Mutating a minibinder against a Coprococcus catus protein

The target is an RHS repeat domain-containing protein from Coprococcus catus.

Target sequence: VTDPTSRAVTLVYDSSGHLVTVKTPSGQEKKFAYDSSGHLTGITDADGAQSTYTYDGNHMLKGITDPYGYHLYVNWVRPEAYGAWRVSAVLEKAGGEEGMRLGLDYGYNRTKFTDEKGRSQYYLFDNSGHTVSVRDDNGYG

Starting binder: RRRFRAFVRALIFLASASEGEDDRERLERLRESVERLVEESDDPDEVTDAAAAYIVLQQAFLSQHQ

Folding the sequences together gives this model.
């Protein structure tokens, strides 16, 4: 049995169990920063470039900004059927221009996905949660 | 071209409508995916993005289920 020699990345944790460093075999490091509530707030690359993470009042991820002008925005809803927060929208921007957009609309045993071009797909589920059909705007079951 | 692809997939995977698995099981599968990347990938950006996605979603799950 040969020992693997191809490990590329090492994860380093602090005494509280938070991931604080991702390290290459050459010693380059990406460092993770947290706020006092334990939320990840930033990651700093080996060259000093930083991405930041923000959260809404319910502690759900609201957005990410990278050092190169990319932004991710996330909206959340709390559907009555689940009693838990679920993603309702994702939007990516680059240099102020909108890119990918995805909307999610939750219903009884069905989820509607809508993309940035306004096209929709419906995922239908049985009571066990298995997908039993997928339909576009022009289909029916 | 899509800077946050891994993050978006993780957000959708964990927080989407029910598929018969609870959020704990989905979070565990995401964690396992990160562990595989640590063992298999030589790309620190890929590992970092996947780990960050897991950390953020684990915290969100814990906050709303405590």
């Amino acid at each position: 049995v040969t020992d693997p020699t191809s490990r590329a990345v090492t994860l380093v944790y602090d005494s509280s169990g938070h991931l604080v460093t991702v390290k290459t075999p050459s010693g380059q490091e990406k460092k993770f920063a947290y706020d006092s509530s334990g939320h990840l707030t930033g990651i700093t690359d080996a060259d000093g470039a930083q991405s930041t993470y923000t959260y809404d009042g319910n502690h759900m991820l609201k957005g990410i900004t990278d050092p190169y002008g990319y932004h991710l925005y996330v909206n959340w809803v709390r559907p009555e059927a689940y009693g838990a927060w679920r993603v309702s929208a994702v939007l990516e921007k680059a240099g102020g221009e909108e890119g990918m957009r995805l909307g999610l609309d939750y219903g009884y045993n069905r989820t509607k996905f809508t993309d940035e071009k306004g096209r929709s797909q419906y995922y239908l589920f049985d009571n066990s949660g298995h997908t039993v059909s997928v339909r576009d705007d022009n289909g029916y079951g | 071209r899509r800077r946050f692809r891994a993050f978006v997939r993780a957000l959708i995977f964990l927080a989407s409508a029910s598929e018969g698995e609870d959020d704990r099981e989905r979070l565990e599968r995401l964690r396992e995916s990160v562990e595989r990347l640590v063992e298999e990938s030589d790309d620190p950006d890929e590992v970092t993005d996947a780990a960050a996605a897991y950390i953020v979603l684990q915290q969100a799950f814990l906050s709303q289920h405590q």

Every structure and binding effect here is predicted from modelled interfaces, not measured.

1. If I introduce F4→Q, does predicted binding go down? Yes, it drops. F4, in the binder's opening loop, lies against target I64, Y70, H71, L72 and E92. Glutamine keeps only I64 and Y70, and the neighbouring R2 and R3 lose contacts too. This largely hydrophobic, aromatic patch probably suits a ring better than a polar amide, and F4 stays.

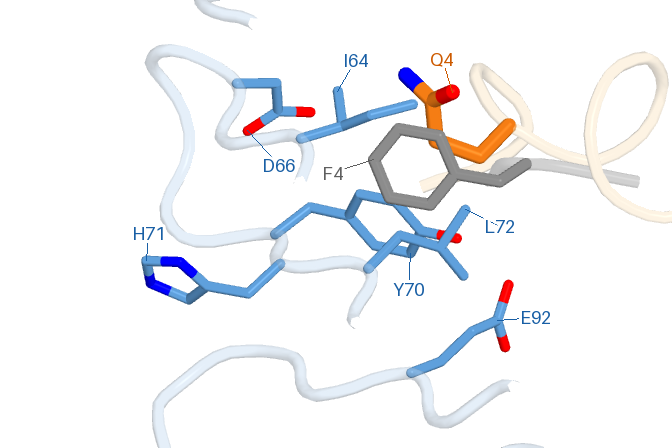
F4→Q beside target I64, Y70, H71, L72 and E92, with the old side chain gray, the new one orange and the target's residues blue. Throughout, dashed lines are the polar contacts of just the one model drawn; only those that persist from model to model count as bonds in the text.

2. Any predicted binding penalty from V56→W? Yes, a large one. V56, in the binder's third helix, rests on target Y53 and L61. Tryptophan keeps L61 but trades Y53 for W76, while binder R2 and R3 lose their hold on target M100, Y70 and E92. The indole may be too bulky to fit without shifting the binder, so valine remains.

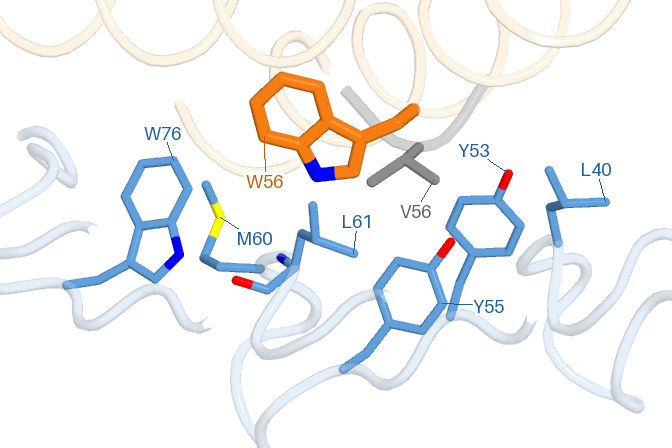
V56→W among target Y53, Y55, M60, L61 and W76.

3. Is I12→T a neutral change as far as predicted binding goes? Yes, neutral. In the first helix, I12 touches target L102 and F113. The smaller, more polar threonine keeps just F113, while binder S16 picks up target F125. The L102 contact seems dispensable, but with nothing gained overall, I12 stays.

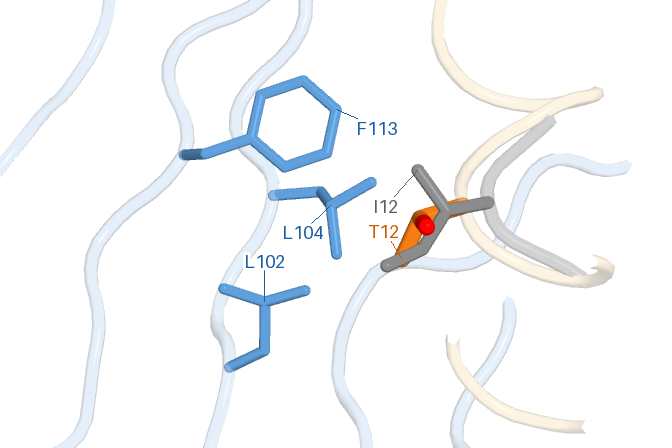
I12→T near target L102, L104 and F113.

4. Is the G20→L variant predicted to bind worse than the best design so far? No, they're comparable. G20, in the second helix, only grazes target S128 and G129, and leucine merely brushes N127. Binder S16 gains target Y123, but the added side chain finds little to bury itself against, which may explain the tie. The mutation is set aside.

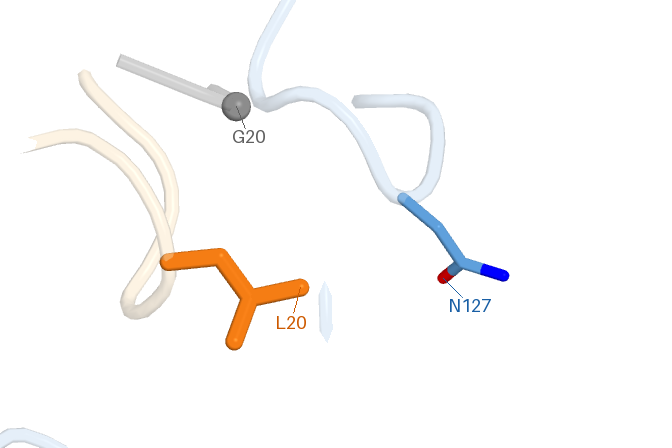
G20→L near target N127, with the old binder laid onto the new pose.

5. Does A52→L damage modelled binding to the target? It does; binding suffers badly. A52, in the third helix, sits just off target F32, L40, I43 and Y53. Leucine presses on Y53, but binder L11 comes away from target V74 and W76, and binder R2 from M100. The space probably fits only a small side chain, hydrophobic though it is. Alanine is kept.

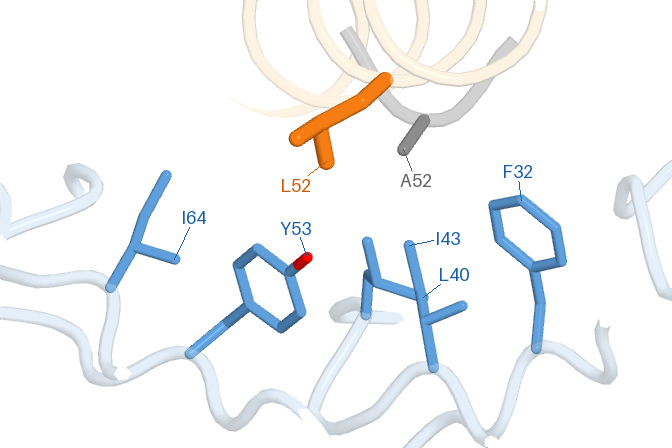
A52→L among target F32, L40, I43, Y53 and I64.

6. If I introduce G20→P, P44→L and Q64→N together, does computed binding go down? No, it goes up. At the start of the third helix, P44 touches only target T24, whereas leucine spreads across V22, K23, T24, Q28, E29 and K30, where it can cover the nonpolar stretches of polar side chains. P20 lightly touches target Y82 and R86. N64 gives up target M60 but keeps A84, W85 and the hydrogen bond to W85's backbone. Leucine's wider reach is a plausible explanation, though no mutation can be credited alone. All three go into the best design so far.

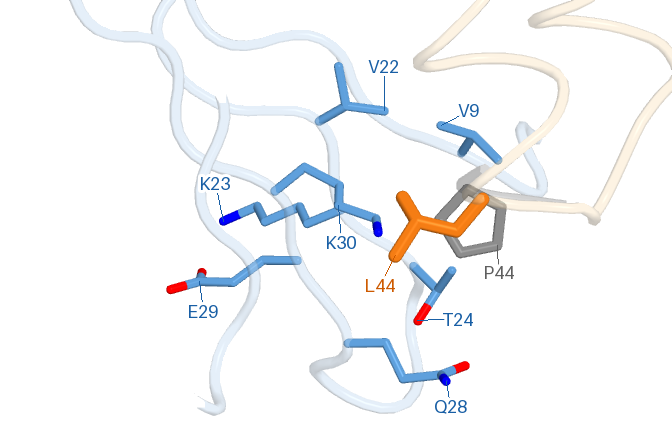
P44→L beside target V22, K23, T24, Q28, E29 and K30.

7. Any predicted penalty from Q59→T? None, and no bonus either. Late in the third helix, both glutamine and threonine lie against target H39, so a shorter polar side chain appears sufficient. Binder L11 regains target W76 and binder S63 meets target H59, without changing the outcome. Q59 stays.

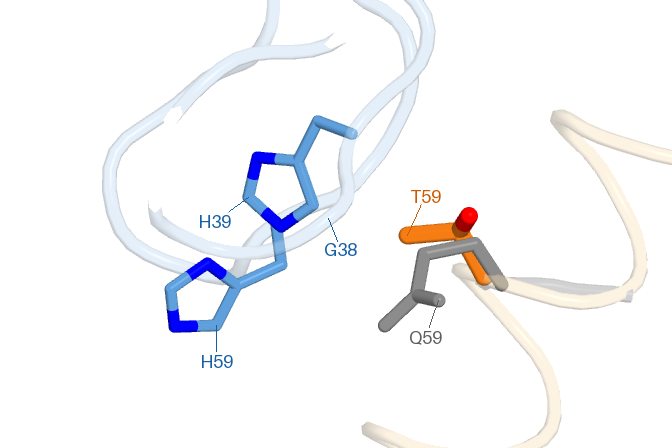
Q59→T near target G38, H39 and H59.

8. Is the combination of R3→F, A52→K and S63→L neutral for predicted binding? No, it's very detrimental. In the opening loop, R3 forms a salt bridge with target D66, leans on Y70 and hydrogen bonds to E92 through a backbone contact; phenylalanine hardly reaches even Y70. K52 puts a long, charged side chain against target I43, in the spot that took leucine poorly. L63 gains target H59 and M60. The lost salt bridge and crowding at 52 are both suspects, but this step cannot separate them, and all three are dropped.

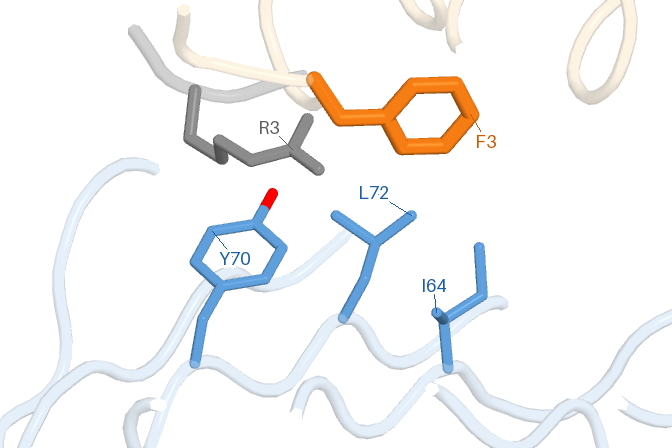
R3→F near target I64, Y70 and L72, with the old binder laid onto the new pose.

9. Is the variant with R2→K, D23→S and A51→S expected to bind worse than the best design so far? No, they're comparable. Lysine in the opening loop loses R2's contact with target M100. In the second helix, D23's salt bridge to target R86 gives way to a serine hydrogen bond with Y82. S51, in the third, stays at the fringe of target L19, much as alanine does. Either the lost contacts matter little or the changes offset one another. None is adopted.

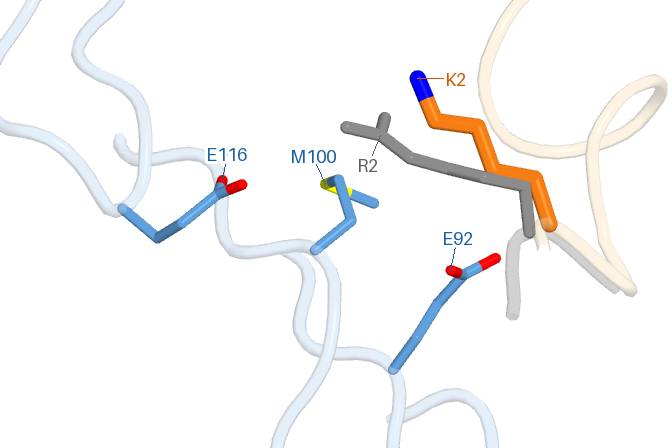
R2→K near target E92, M100 and E116.

10. Does S16→R damage predicted binding? It doesn't; binding is stable. S16, at the end of the first helix, already touches target Y123 and F125. Arginine keeps both and adds a hydrogen bond to Y123. That bond may only repay the cost of ordering a flexible side chain and taking it out of water. Serine remains.

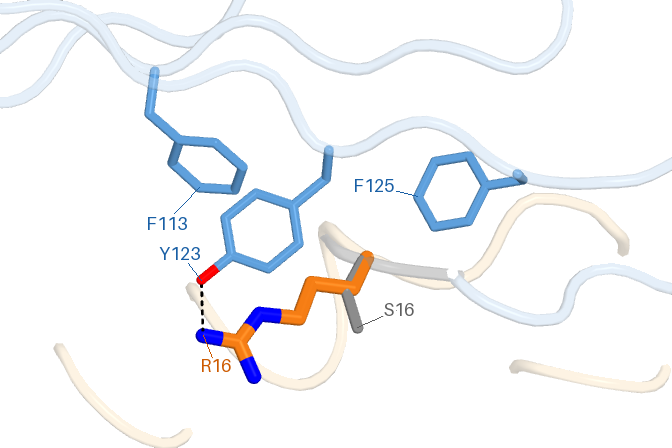
S16→R beside target F113, Y123 and F125.

11. If I introduce L14→M, does modelled binding go down? No, it holds steady. L14, in the first helix, engages the target through a backbone hydrogen bond with R86, and methionine makes no lasting contact. Elsewhere, binder R1 and A60 gain target Y70 and W76, while binder R3 and F7 lose E92 and Y53. These shifts may cancel, and L14 stays for this step.

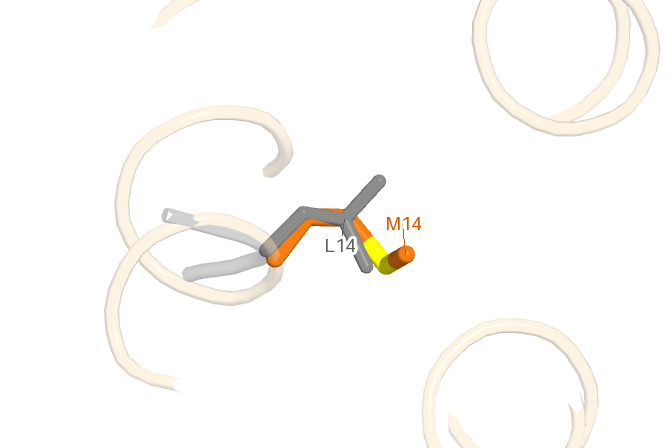
L14→M, with no target residue close enough to be drawn.

12. Any computed penalty from I12→V? None, and no bonus either. Like threonine, valine keeps target F113 and lets go of L102, and here binder L11 regains target W76. Since a polar and a nonpolar replacement both tie, a small branched side chain reaching F113 seems enough. I12 is retained.

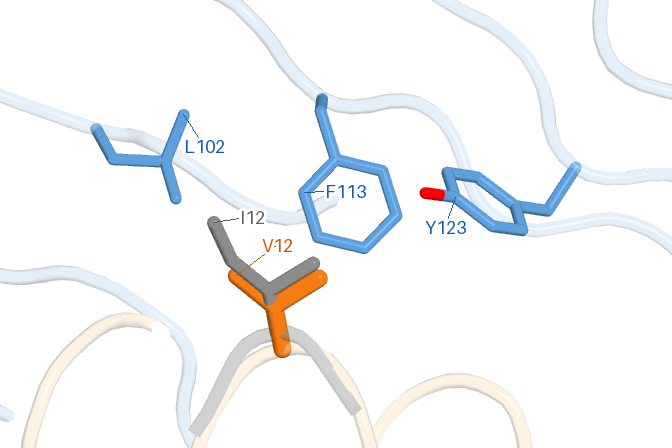
I12→V near target L102, F113 and Y123.

13. Are F4→N, D42→H and S63→Y, taken together, neutral for predicted binding? No, they're detrimental. Asparagine holds only target Y70, losing the ring's contacts with I64, H71, L72 and E92. H42, in the loop before the third helix, gains target R7 and a hydrogen bond to its backbone, and Y63 settles against target H39 and H59. Given step 1, losing F4 is the likeliest cause, though it is not isolated here. The set is discarded.

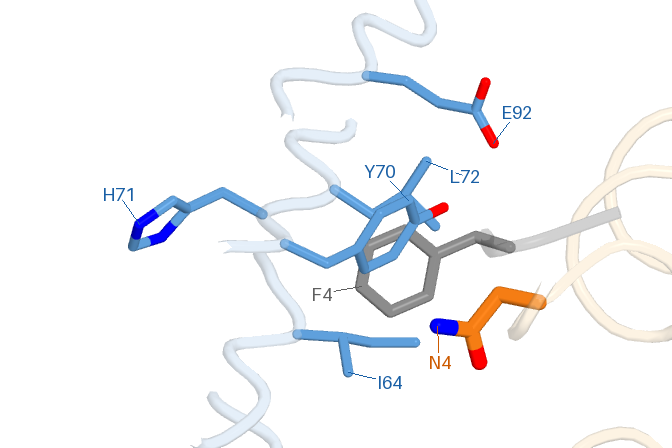
F4→N beside target I64, Y70, H71, L72 and E92.

14. Is the variant with L14→S, S18→T and E19→Q predicted to bind worse than the best design so far? No, they're comparable. S14, like methionine, loses the backbone bond with target R86. In the loop after the first helix, T18 rests on target F125 as serine does, and Q19 remains just at the edge of R86. These two conservative swaps leave their contacts much as they were, consistent with the tie. Nothing is carried forward.

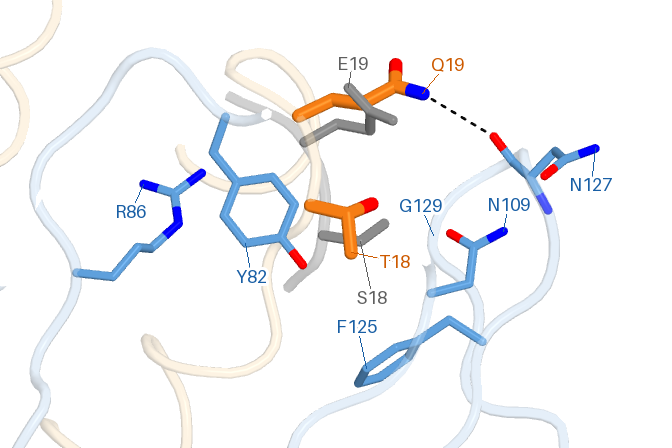
S18→T and E19→Q near target Y82, R86, N109 and F125.

15. Does L14→Y damage predicted binding? It doesn't; binding improves. Tyrosine's own contacts do not explain this, since it scarcely touches target R86 and also loses the backbone bond. Elsewhere, binder V8, A52 and A60 gain target L72, Y53 and M60, while binder L11 loses V87 and binder A15 loses Y106 and T111. Perhaps the ring adjusts how the helices sit, in a way methionine and serine do not. Y14 joins the best design so far.

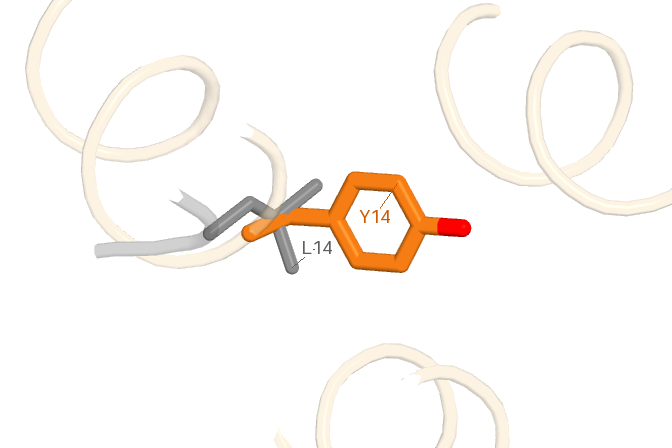
L14→Y, with no target residue close enough to be drawn.

16. If I introduce A15→L, R26→L and D45→I, does expected binding go down? Yes, it drops. L15, in the first helix, reaches target W76, but nearby A17 loses its backbone bond with target R86. Position 26, in the second helix, has little contact before or after. In the third, isoleucine removes D45's salt bridge to target K30 and offers nothing in exchange. The lost polar contacts may be responsible, though the blame cannot be divided. None is kept.

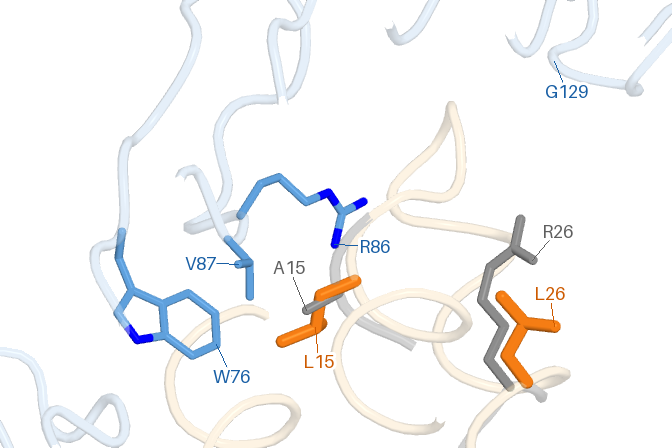
A15→L and R26→L near target W76, R86, V87 and G129.

17. Any predicted penalty from L11→Y, V34→E and L44→I together? Yes, a large one. Binder L11, in the first helix, sits loosely by target L72, V74 and V87, while tyrosine skims L61 and W76 instead. I44 covers nearly the same surface as leucine, and position 34, in the second helix, has no stable target contact either way. Binder P20 and A52 lose target Y82 and Y53. The contacts explain little of so large a fall; Y11 may fit poorly, or E34's charge may unsettle the binder's own fold. All three are dropped.

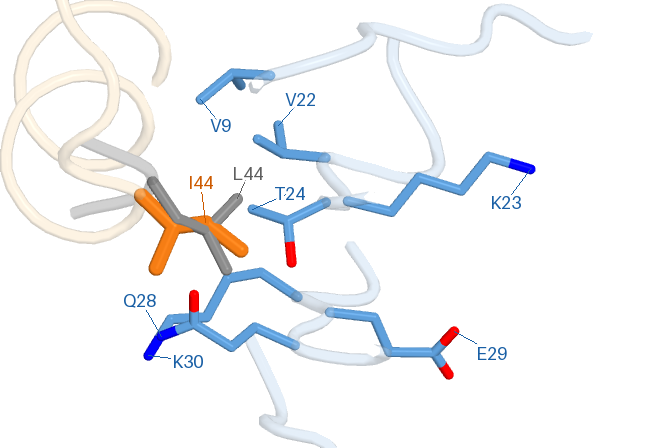
L44→I beside target V22, K23, T24, Q28, E29 and K30.

The best design overall is the one from step 15, carrying L14→Y, G20→P, P44→L and Q64→N. It is predicted to bind better than the start, with a confidently modelled interface.

Final binder: RRRFRAFVRALIFYASASEPEDDRERLERLRESVERLVEESDDLDEVTDAAAAYIVLQQAFLSNHQ

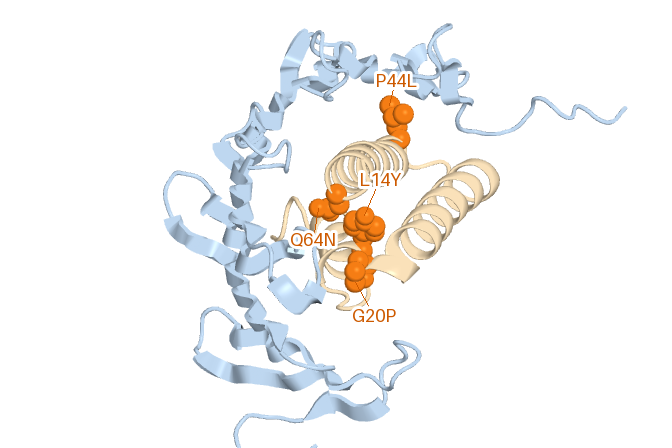
The whole final complex, with the target pale blue, the binder pale orange and the side chains that differ from the start as orange spheres.

So what does this target want? The predictions favor a binder that covers its hydrophobic strands closely. At one end, that means an aromatic F4 on target I64, Y70 and L72, with F7 on Y53, L61 and I64 and V8 on L72 and M100, although those last two binder positions are untested. Along the third helix, it means a small A52 and a compact V56 facing target Y53 and L61. The favored design also has leucine at 44 over the target's V22 to K30 stretch, proline at 20 and asparagine at 64, which are supported only as a group, and tyrosine at 14, whose benefit seems indirect.

Binder positions 12, 16 and 59 tolerate the substitutions tried. The salt bridges from binder R3 to target D66 and from binder D45 to target K30 look worth keeping, though each is removed only alongside other changes. Above all, the predictions argue against polar amides at 4 and bulky side chains at 52 or 56.